# Side-chain swaps in a nanobody against a phage protein

The target is a small phage protein. Its modelled binding site spans several helices, a loop between them and the C-terminal tail.

Target sequence: MTDYEDDQLKEENARNQRDMAQREIDDIRFVMSSEQGRRVVWSVLEKGRVFSAISPMDAMAMAFNEGQRNLALELFQRVMAHCPEQYLKMAKEASEQE

Starting nanobody: QVQLQESGGGSVQAGGSLRLSCVASGSSFDILKMDWYRQAPGKQRELVAGILRGGITFYGDFVKGRFTISRDNAKNTVYLQMDSLKPEDTAVYYCAALGRISRHKSKLYWGHGTQVTVSS

Computed backbone of the complex, before any changes:
Amino acid sequence: MTDYEDDQLKEENARNQRDMAQREIDDIRFVMSSEQGRRVVWSVLEKGRVFSAISPMDAMAMAFNEGQRNLALELFQRVMAHCPEQYLKMAKEASEQE
Amino acid sequence: QVQLQESGGGSVQAGGSLRLSCVASGSSFDILKMDWYRQAPGKQRELVAGILRGGITFYGDFVKGRFTISRDNAKNTVYLQMDSLKPEDTAVYYCAALGRISRHKSKLYWGHGTQVTVSS
């Protein structure tokens, strides 16, 4: 095994990691690009209580709710990192029951 | 109905600092999230920073630690501390708030914007 071959493997792995990172960006942008996708995302955020204040409850219920919140928050952080304008559309659509 | 009023904008030289404020007022409501967006002429609006009611924050990539968002729930106010300002930060800065209208309904509100100008 040579130093040159090791460097080529490192470059290939780095490129693969960049491609996978770009796919994740493309995927969340794709999901957020339609009203249907935005409705699905919004429903997950609501179920995870991302926007709610934490209510007092017993310790087991709190642990369960924090798990749901953390999962929904990971999704929301991806939205805010890559398509915050689509978050604005999503929030407006959720409020359009006038 | 929620009304948002921005303040603290103005002109500053590069490297300087500004502190923006946005005060929310109006009818009974819970503010779930408050954000700052900015828009320069000819450019698309972009996220500067956001903060959830529980204190979790979001920042646009261009911020790179230069700006800090915070909120004072007692005053229904969000702040944006902007340090190490650059000419490319020149824009109108808009406050946005997601407010709870009813148990299952939310609404997005906007301020009128405050101008920030950074000269080299």

Nothing was measured: all structures were computed, and each effect was inferred by comparing modelled interfaces. Nanobody positions are numbered sequentially along the chain. Each variant was compared with the parent sequence, the best design up to that point.

## 1. K33A/R53A/K105R

CDR1's Lys33 rested on target Phe76 and Tyr87, while Arg53 (CDR2) and Lys105 (CDR3) only grazed the target's loop and tail, respectively. The swaps were predicted to weaken binding. Arg105 reached target Glu98, but Ala33 made no lasting contact and framework Arg45 lost its salt bridge to target Glu85. Those losses may have outweighed the gain.

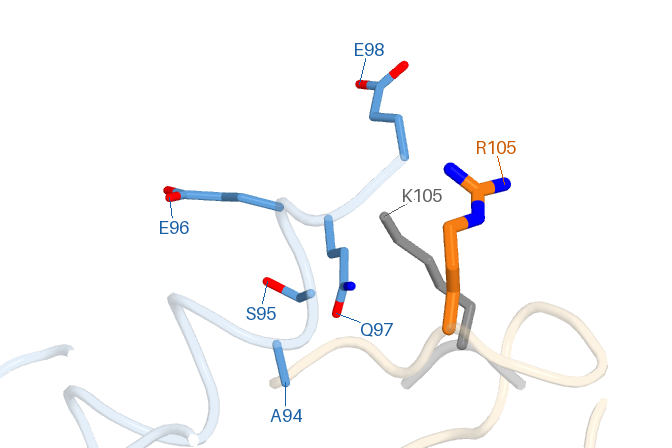
K105R near target Ser95 and Glu98, with the old side chain gray, the new one orange and target residues blue. Here and below, any dashes link polar atoms that lie close in one sampled model; a bond that most other predictions lack is treated as absent in the text.

## 2. L52T/F58V/L98S

In CDR2, Leu52 touched target Val50 and Phe51, and Phe58 covered target Phe76, Gln77 and Met80. CDR3's Leu98 also met Phe51. The modelled interaction got much weaker, with no reliable pose. Shrinking three hydrophobic side chains probably removed too much nonpolar contact.

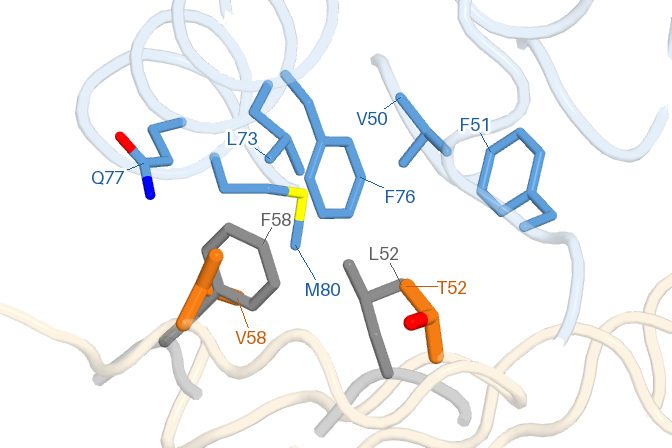
F58V and L52T beside target Phe51, Phe76 and Met80.

## 3. L32Y/D35K/L98F

Leu32 (CDR1) and Leu98 both leaned on target Phe51, and Asp35 (CDR1) brushed target Tyr87. This variant was expected to reduce affinity sharply and could not be placed with confidence. Crowding around Phe51 or the charge reversal could have been responsible.

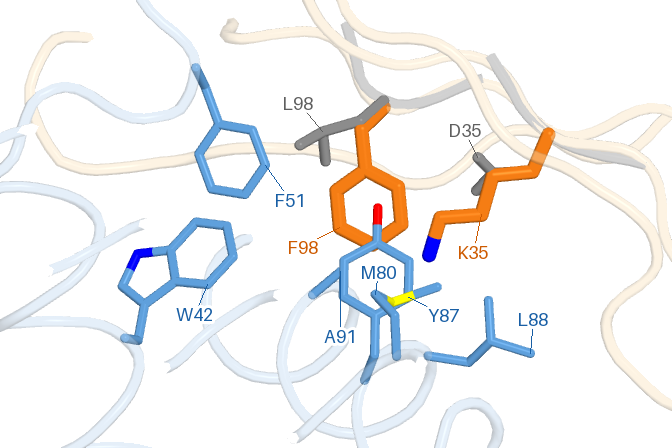
L98F and D35K laid onto the parent's pose, near target Trp42, Phe51 and Tyr87.

## 4. L32P/K33T/D35G

These CDR1 swaps replaced residues touching target Phe51, Phe76 and Tyr87. They were predicted to be severely damaging. No dependable complex emerged, perhaps because proline and glycine altered the loop's backbone.

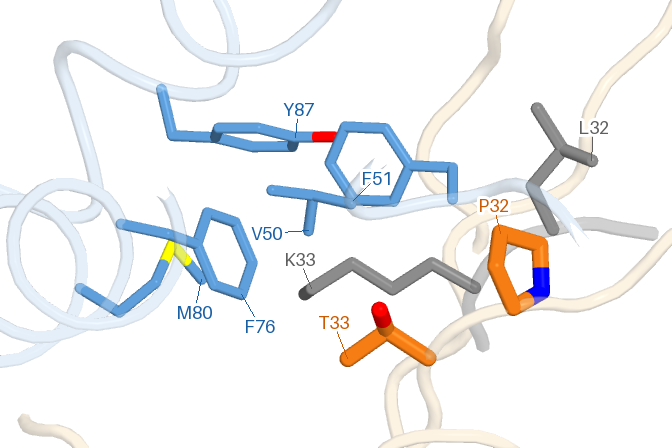
K33T and L32P near target Phe51, Phe76 and Tyr87.

## 5. L32W/D35W/K105Q

Leu32 lay against target Phe51, whereas Asp35 and Lys105 made only glancing contacts. Predicted binding diminished greatly, leaving the pose uncertain. Two tryptophans may have been too bulky for CDR1.

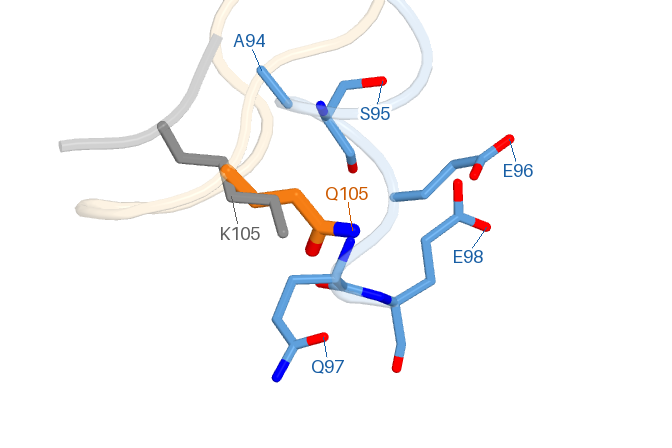
K105Q laid onto the parent's pose, beside target Ser95, Gln97 and Glu98.

## 6. L52W/R53F/K105M

Leu52 sat on target Val50 and Phe51, Arg53 skimmed target Ala53, and Lys105 bordered the tail. Together, the swaps were predicted to weaken binding drastically. Without a trustworthy pose, overcrowding in CDR2 and the loss of two positive charges remained only possible causes.

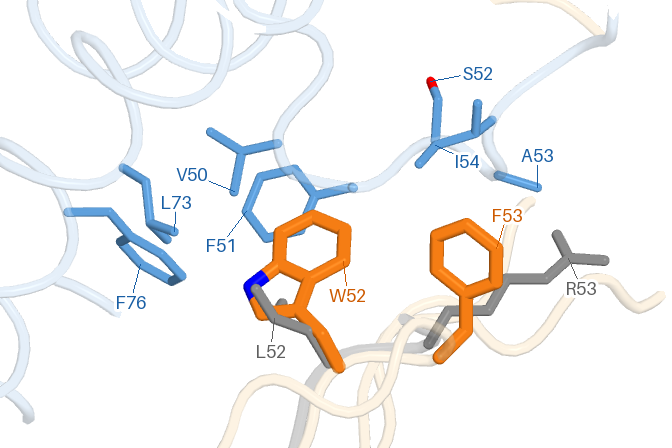
L52W and R53F laid onto the parent's pose, near target Phe51, Ala53 and Phe76.

## 7. L32G/R53A/S106R

Leu32 contacted target Phe51, while Arg53 lightly touched target Ala53, and CDR3's Ser106 grazed target Trp42 and Ser95. The combination was predicted to be advantageous and became the parent sequence.

Arg106 lay against Phe51 and hydrogen-bonded to its backbone, as Gly32 largely withdrew. The nanobody's Ala53 settled on the target's Ala53, and Leu98 gained target Trp42, although the Arg45 salt bridge disappeared. Arginine's reach plausibly helped, but no swap was tested alone.

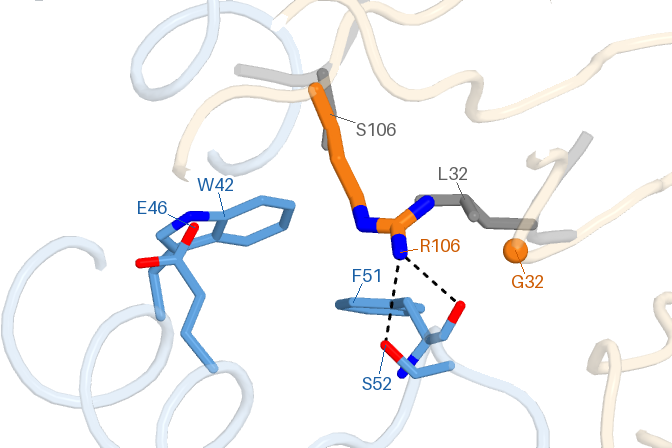
S106R and L32G around target Trp42, Glu46 and Phe51.

## 8. K33A/I56T/K105R

Lys33 now touched target Phe51, Phe76 and Tyr87, and CDR2's Ile56 met target Leu73. Lys105 hydrogen-bonded to the backbone of target Ser95 and Gln97. These swaps were expected to enhance affinity and were carried forward.

Arg105 kept the Ser95 bond and formed a salt bridge with target Glu98, suiting the acidic tail. Thr56 still met Leu73, while Ala33 only brushed Phe51. K33A and K105R had also appeared in the unfavorable first variant, so their value apparently depended on the accompanying residues.

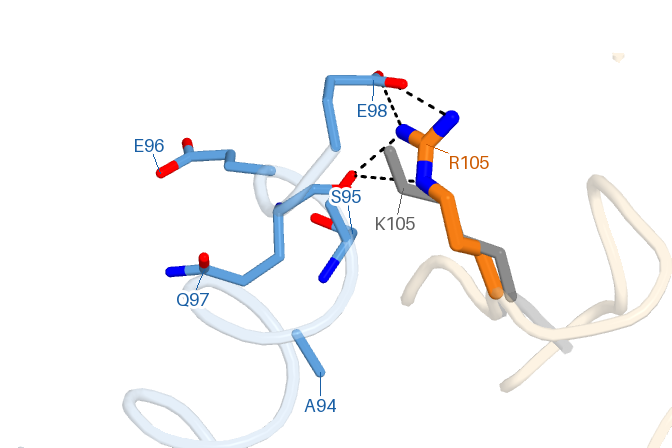
K105R beside target Ser95, Gln97 and Glu98.

## 9. L52N/R105K/L108I

Leu52 bridged target Phe51 and Phe76, Arg105 held the tail, and CDR3's Leu108 touched target Ala91. The modelled interaction weakened markedly and lacked a credible pose. Placing polar asparagine between two aromatic rings was a likely cost.

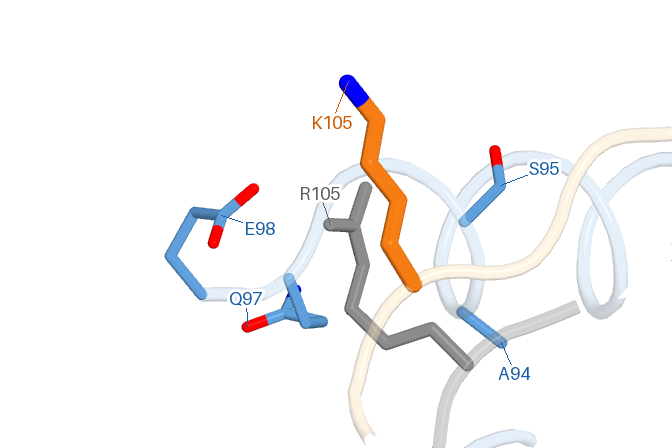
R105K laid onto the parent's pose, near target Ser95 and Glu98.

## 10. L52I/R105N

Leu52 contacted the same two target phenylalanines, and Arg105 bonded to target Ser95 and Glu98. The pair was predicted to diminish binding. Ile52 retained both ring contacts, but Asn105 merely rested on Glu98, suggesting that the lost hydrogen bond and salt bridge mattered.

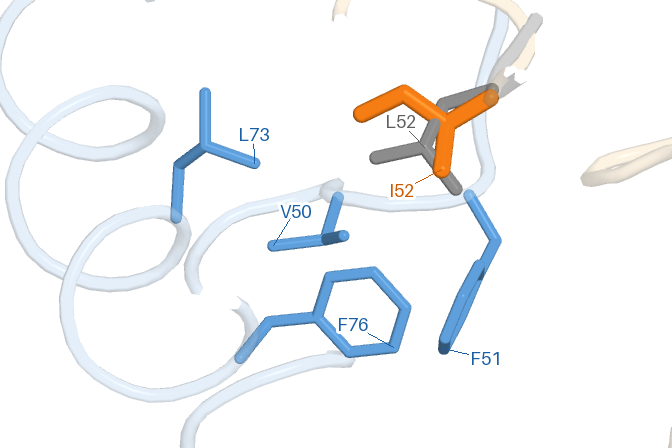
L52I among target Val50, Phe51, Leu73 and Phe76.

## 11. L98F/R106H/K107N

Leu98 and Arg106 both touched target Trp42 and Phe51, while CDR3's Lys107 leaned on target Ser95. Affinity was expected to fall. Phe98 added target Ala91 and His106 made a backbone hydrogen bond to Ser95, but His106 let go of Phe51. Asn107 drew back, and Arg105 lost its Ser95 bond. Histidine may have been too short to replace arginine.

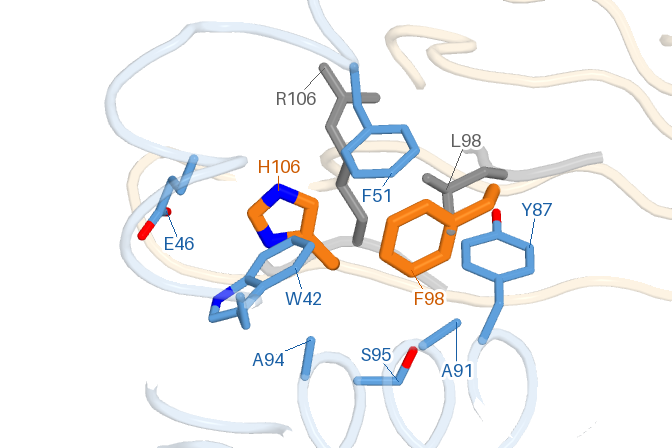
R106H and L98F near target Trp42, Phe51 and Ser95.

## 12. T57N/L108I

CDR2's Thr57 grazed target Gln77, and Leu108 rested on target Ala91. The swaps were predicted to be tolerated, with little change, and were not retained. Asn57 stayed peripheral, Ile108 added target Tyr87 and Leu88, and the Arg45 salt bridge returned. Why these extra contacts brought no benefit was unclear.

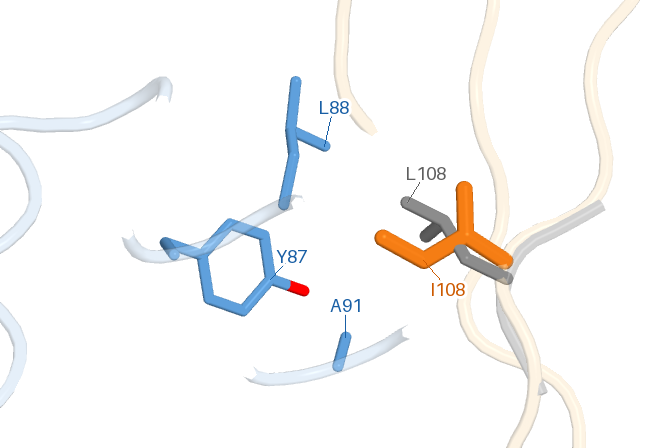
L108I beside target Tyr87, Leu88 and Ala91.

## 13. L52F/G99I

Leu52 lay on target Phe51 and Phe76, whereas CDR3's Gly99 had no persistent partner. This variant was predicted to boost binding and became the parent sequence.

Phe52 spanned target Val50, Phe51, Leu73 and Phe76, probably filling that hydrophobic patch better. Ile99 made no stable contact, though it could have shaped CDR3. Arg106 exchanged its Phe51 hydrogen bond for a salt bridge with target Glu46, and Leu108 gained a backbone hydrogen bond to target Ser95.

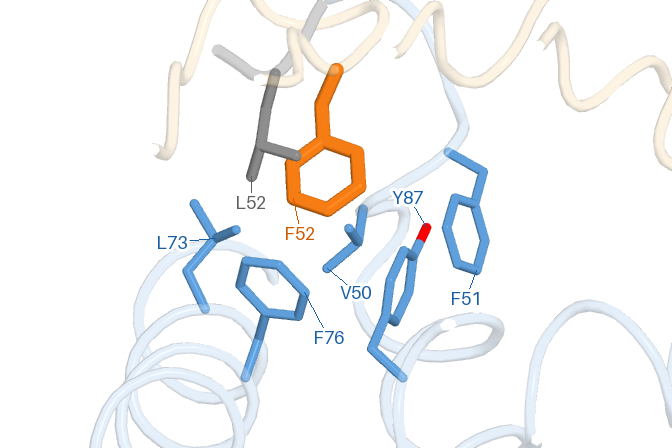
L52F among target Val50, Phe51, Leu73 and Phe76.

## 14. L98V/R106N/L108Y

Leu98 touched target Trp42 and Phe51, Arg106 engaged target Glu46 and Phe51, and Leu108 bonded to target Ser95. A large reduction in affinity was predicted. Val98 kept its partners and Tyr108 added target Leu88 and Ala91, but Asn106 offered only a hydrogen bond to Glu46. Arg105 also lost its bonds to the target backbone. Loosening both arginine anchors probably explained the decline.

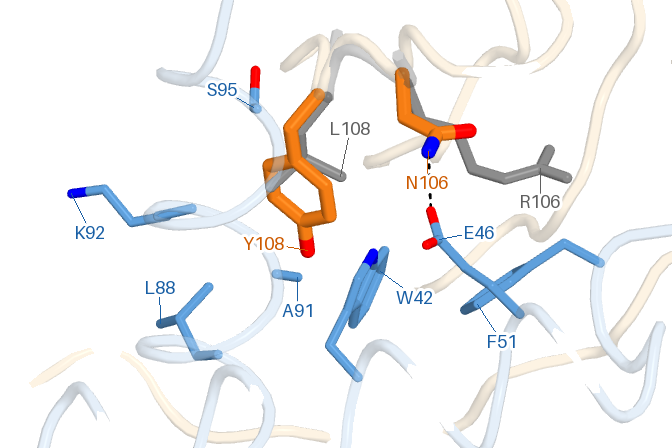
R106N and L108Y near target Glu46, Phe51, Leu88 and Ala91.

## 15. T56L/R106N

Thr56 met target Leu73, and Arg106 paired with target Glu46 while covering Phe51. The modelled interaction became far weaker. Leu56 preserved its contact, but Asn106 hardly reached the target, and a new hydrogen bond from CDR3's Arg100 to target Ser52 did not compensate. This again suggested that position 106 needed length and positive charge.

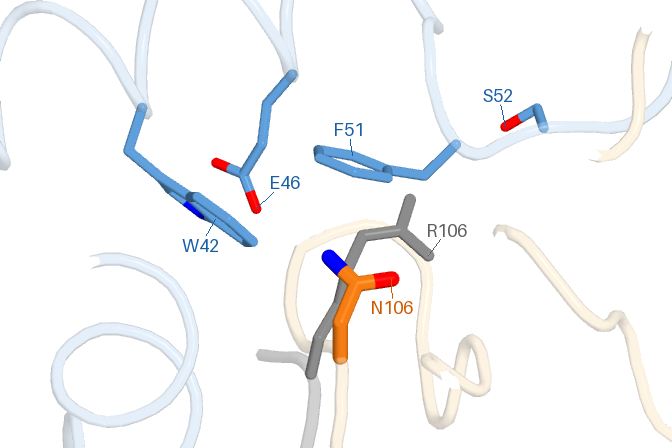
R106N near target Trp42, Glu46 and Phe51.

## 16. G32A/R105S/L108G

Gly32 skimmed target Val50 and Phe51. Arg105 hydrogen-bonded to the backbone of target Ser95 and Gln97, and Leu108 to Ser95. The swaps were predicted to be highly damaging, and no convincing pose was found. Serine was probably too short to hold the tail, and glycine may have loosened CDR3.

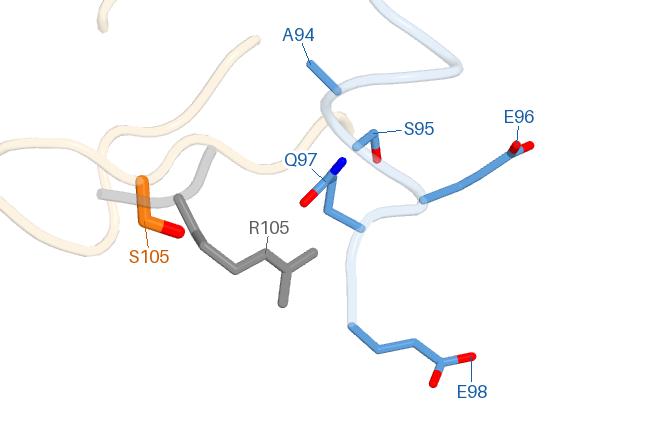
R105S laid onto the parent's pose, near target Ser95, Gln97 and Glu98.

## What the predictions favor

The best design was variant 13, carrying L32G/K33A/L52F/R53A/I56T/G99I/K105R/S106R. It had a confidently modelled interface and was predicted to bind far more strongly than the starting nanobody.

Final sequence: QVQLQESGGGSVQAGGSLRLSCVASGSSFDIGAMDWYRQAPGKQRELVAGIFAGGTTFYGDFVKGRFTISRDNAKNTVYLQMDSLKPEDTAVYYCAALIRISRHRRKLYWGHGTQVTVSS

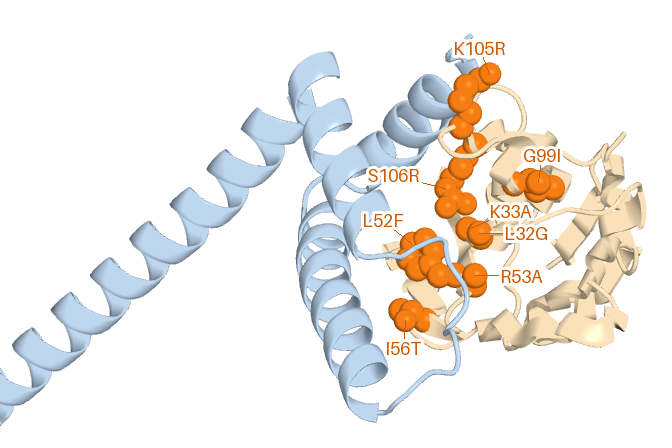
The final complex, with the target pale blue, the nanobody pale orange and side chains that differ from the start as orange spheres.

The predictions favored hydrophobic coverage of the target's aromatic patch: nanobody Phe52 against Val50, Phe51, Leu73 and Phe76, Phe58 against Phe76 and Met80, and Leu98 against Trp42 and Phe51. Framework Tyr37 and Trp110 covered target Leu88, and Leu47 covered target Met80.

Long, positive side chains suited CDR3, with Arg106 pairing with target Glu46 and Arg105 bonding to the backbone of target Ser95 and Gln97. Small residues were accommodated at nanobody positions 32, 33, 53 and 56.

Because swaps always came in groups, these preferences are inferences. The predictions argued against polar residues or tryptophan at nanobody position 52, bulky rings at 32, replacing Asp35, and shortening either arginine at 105 or 106.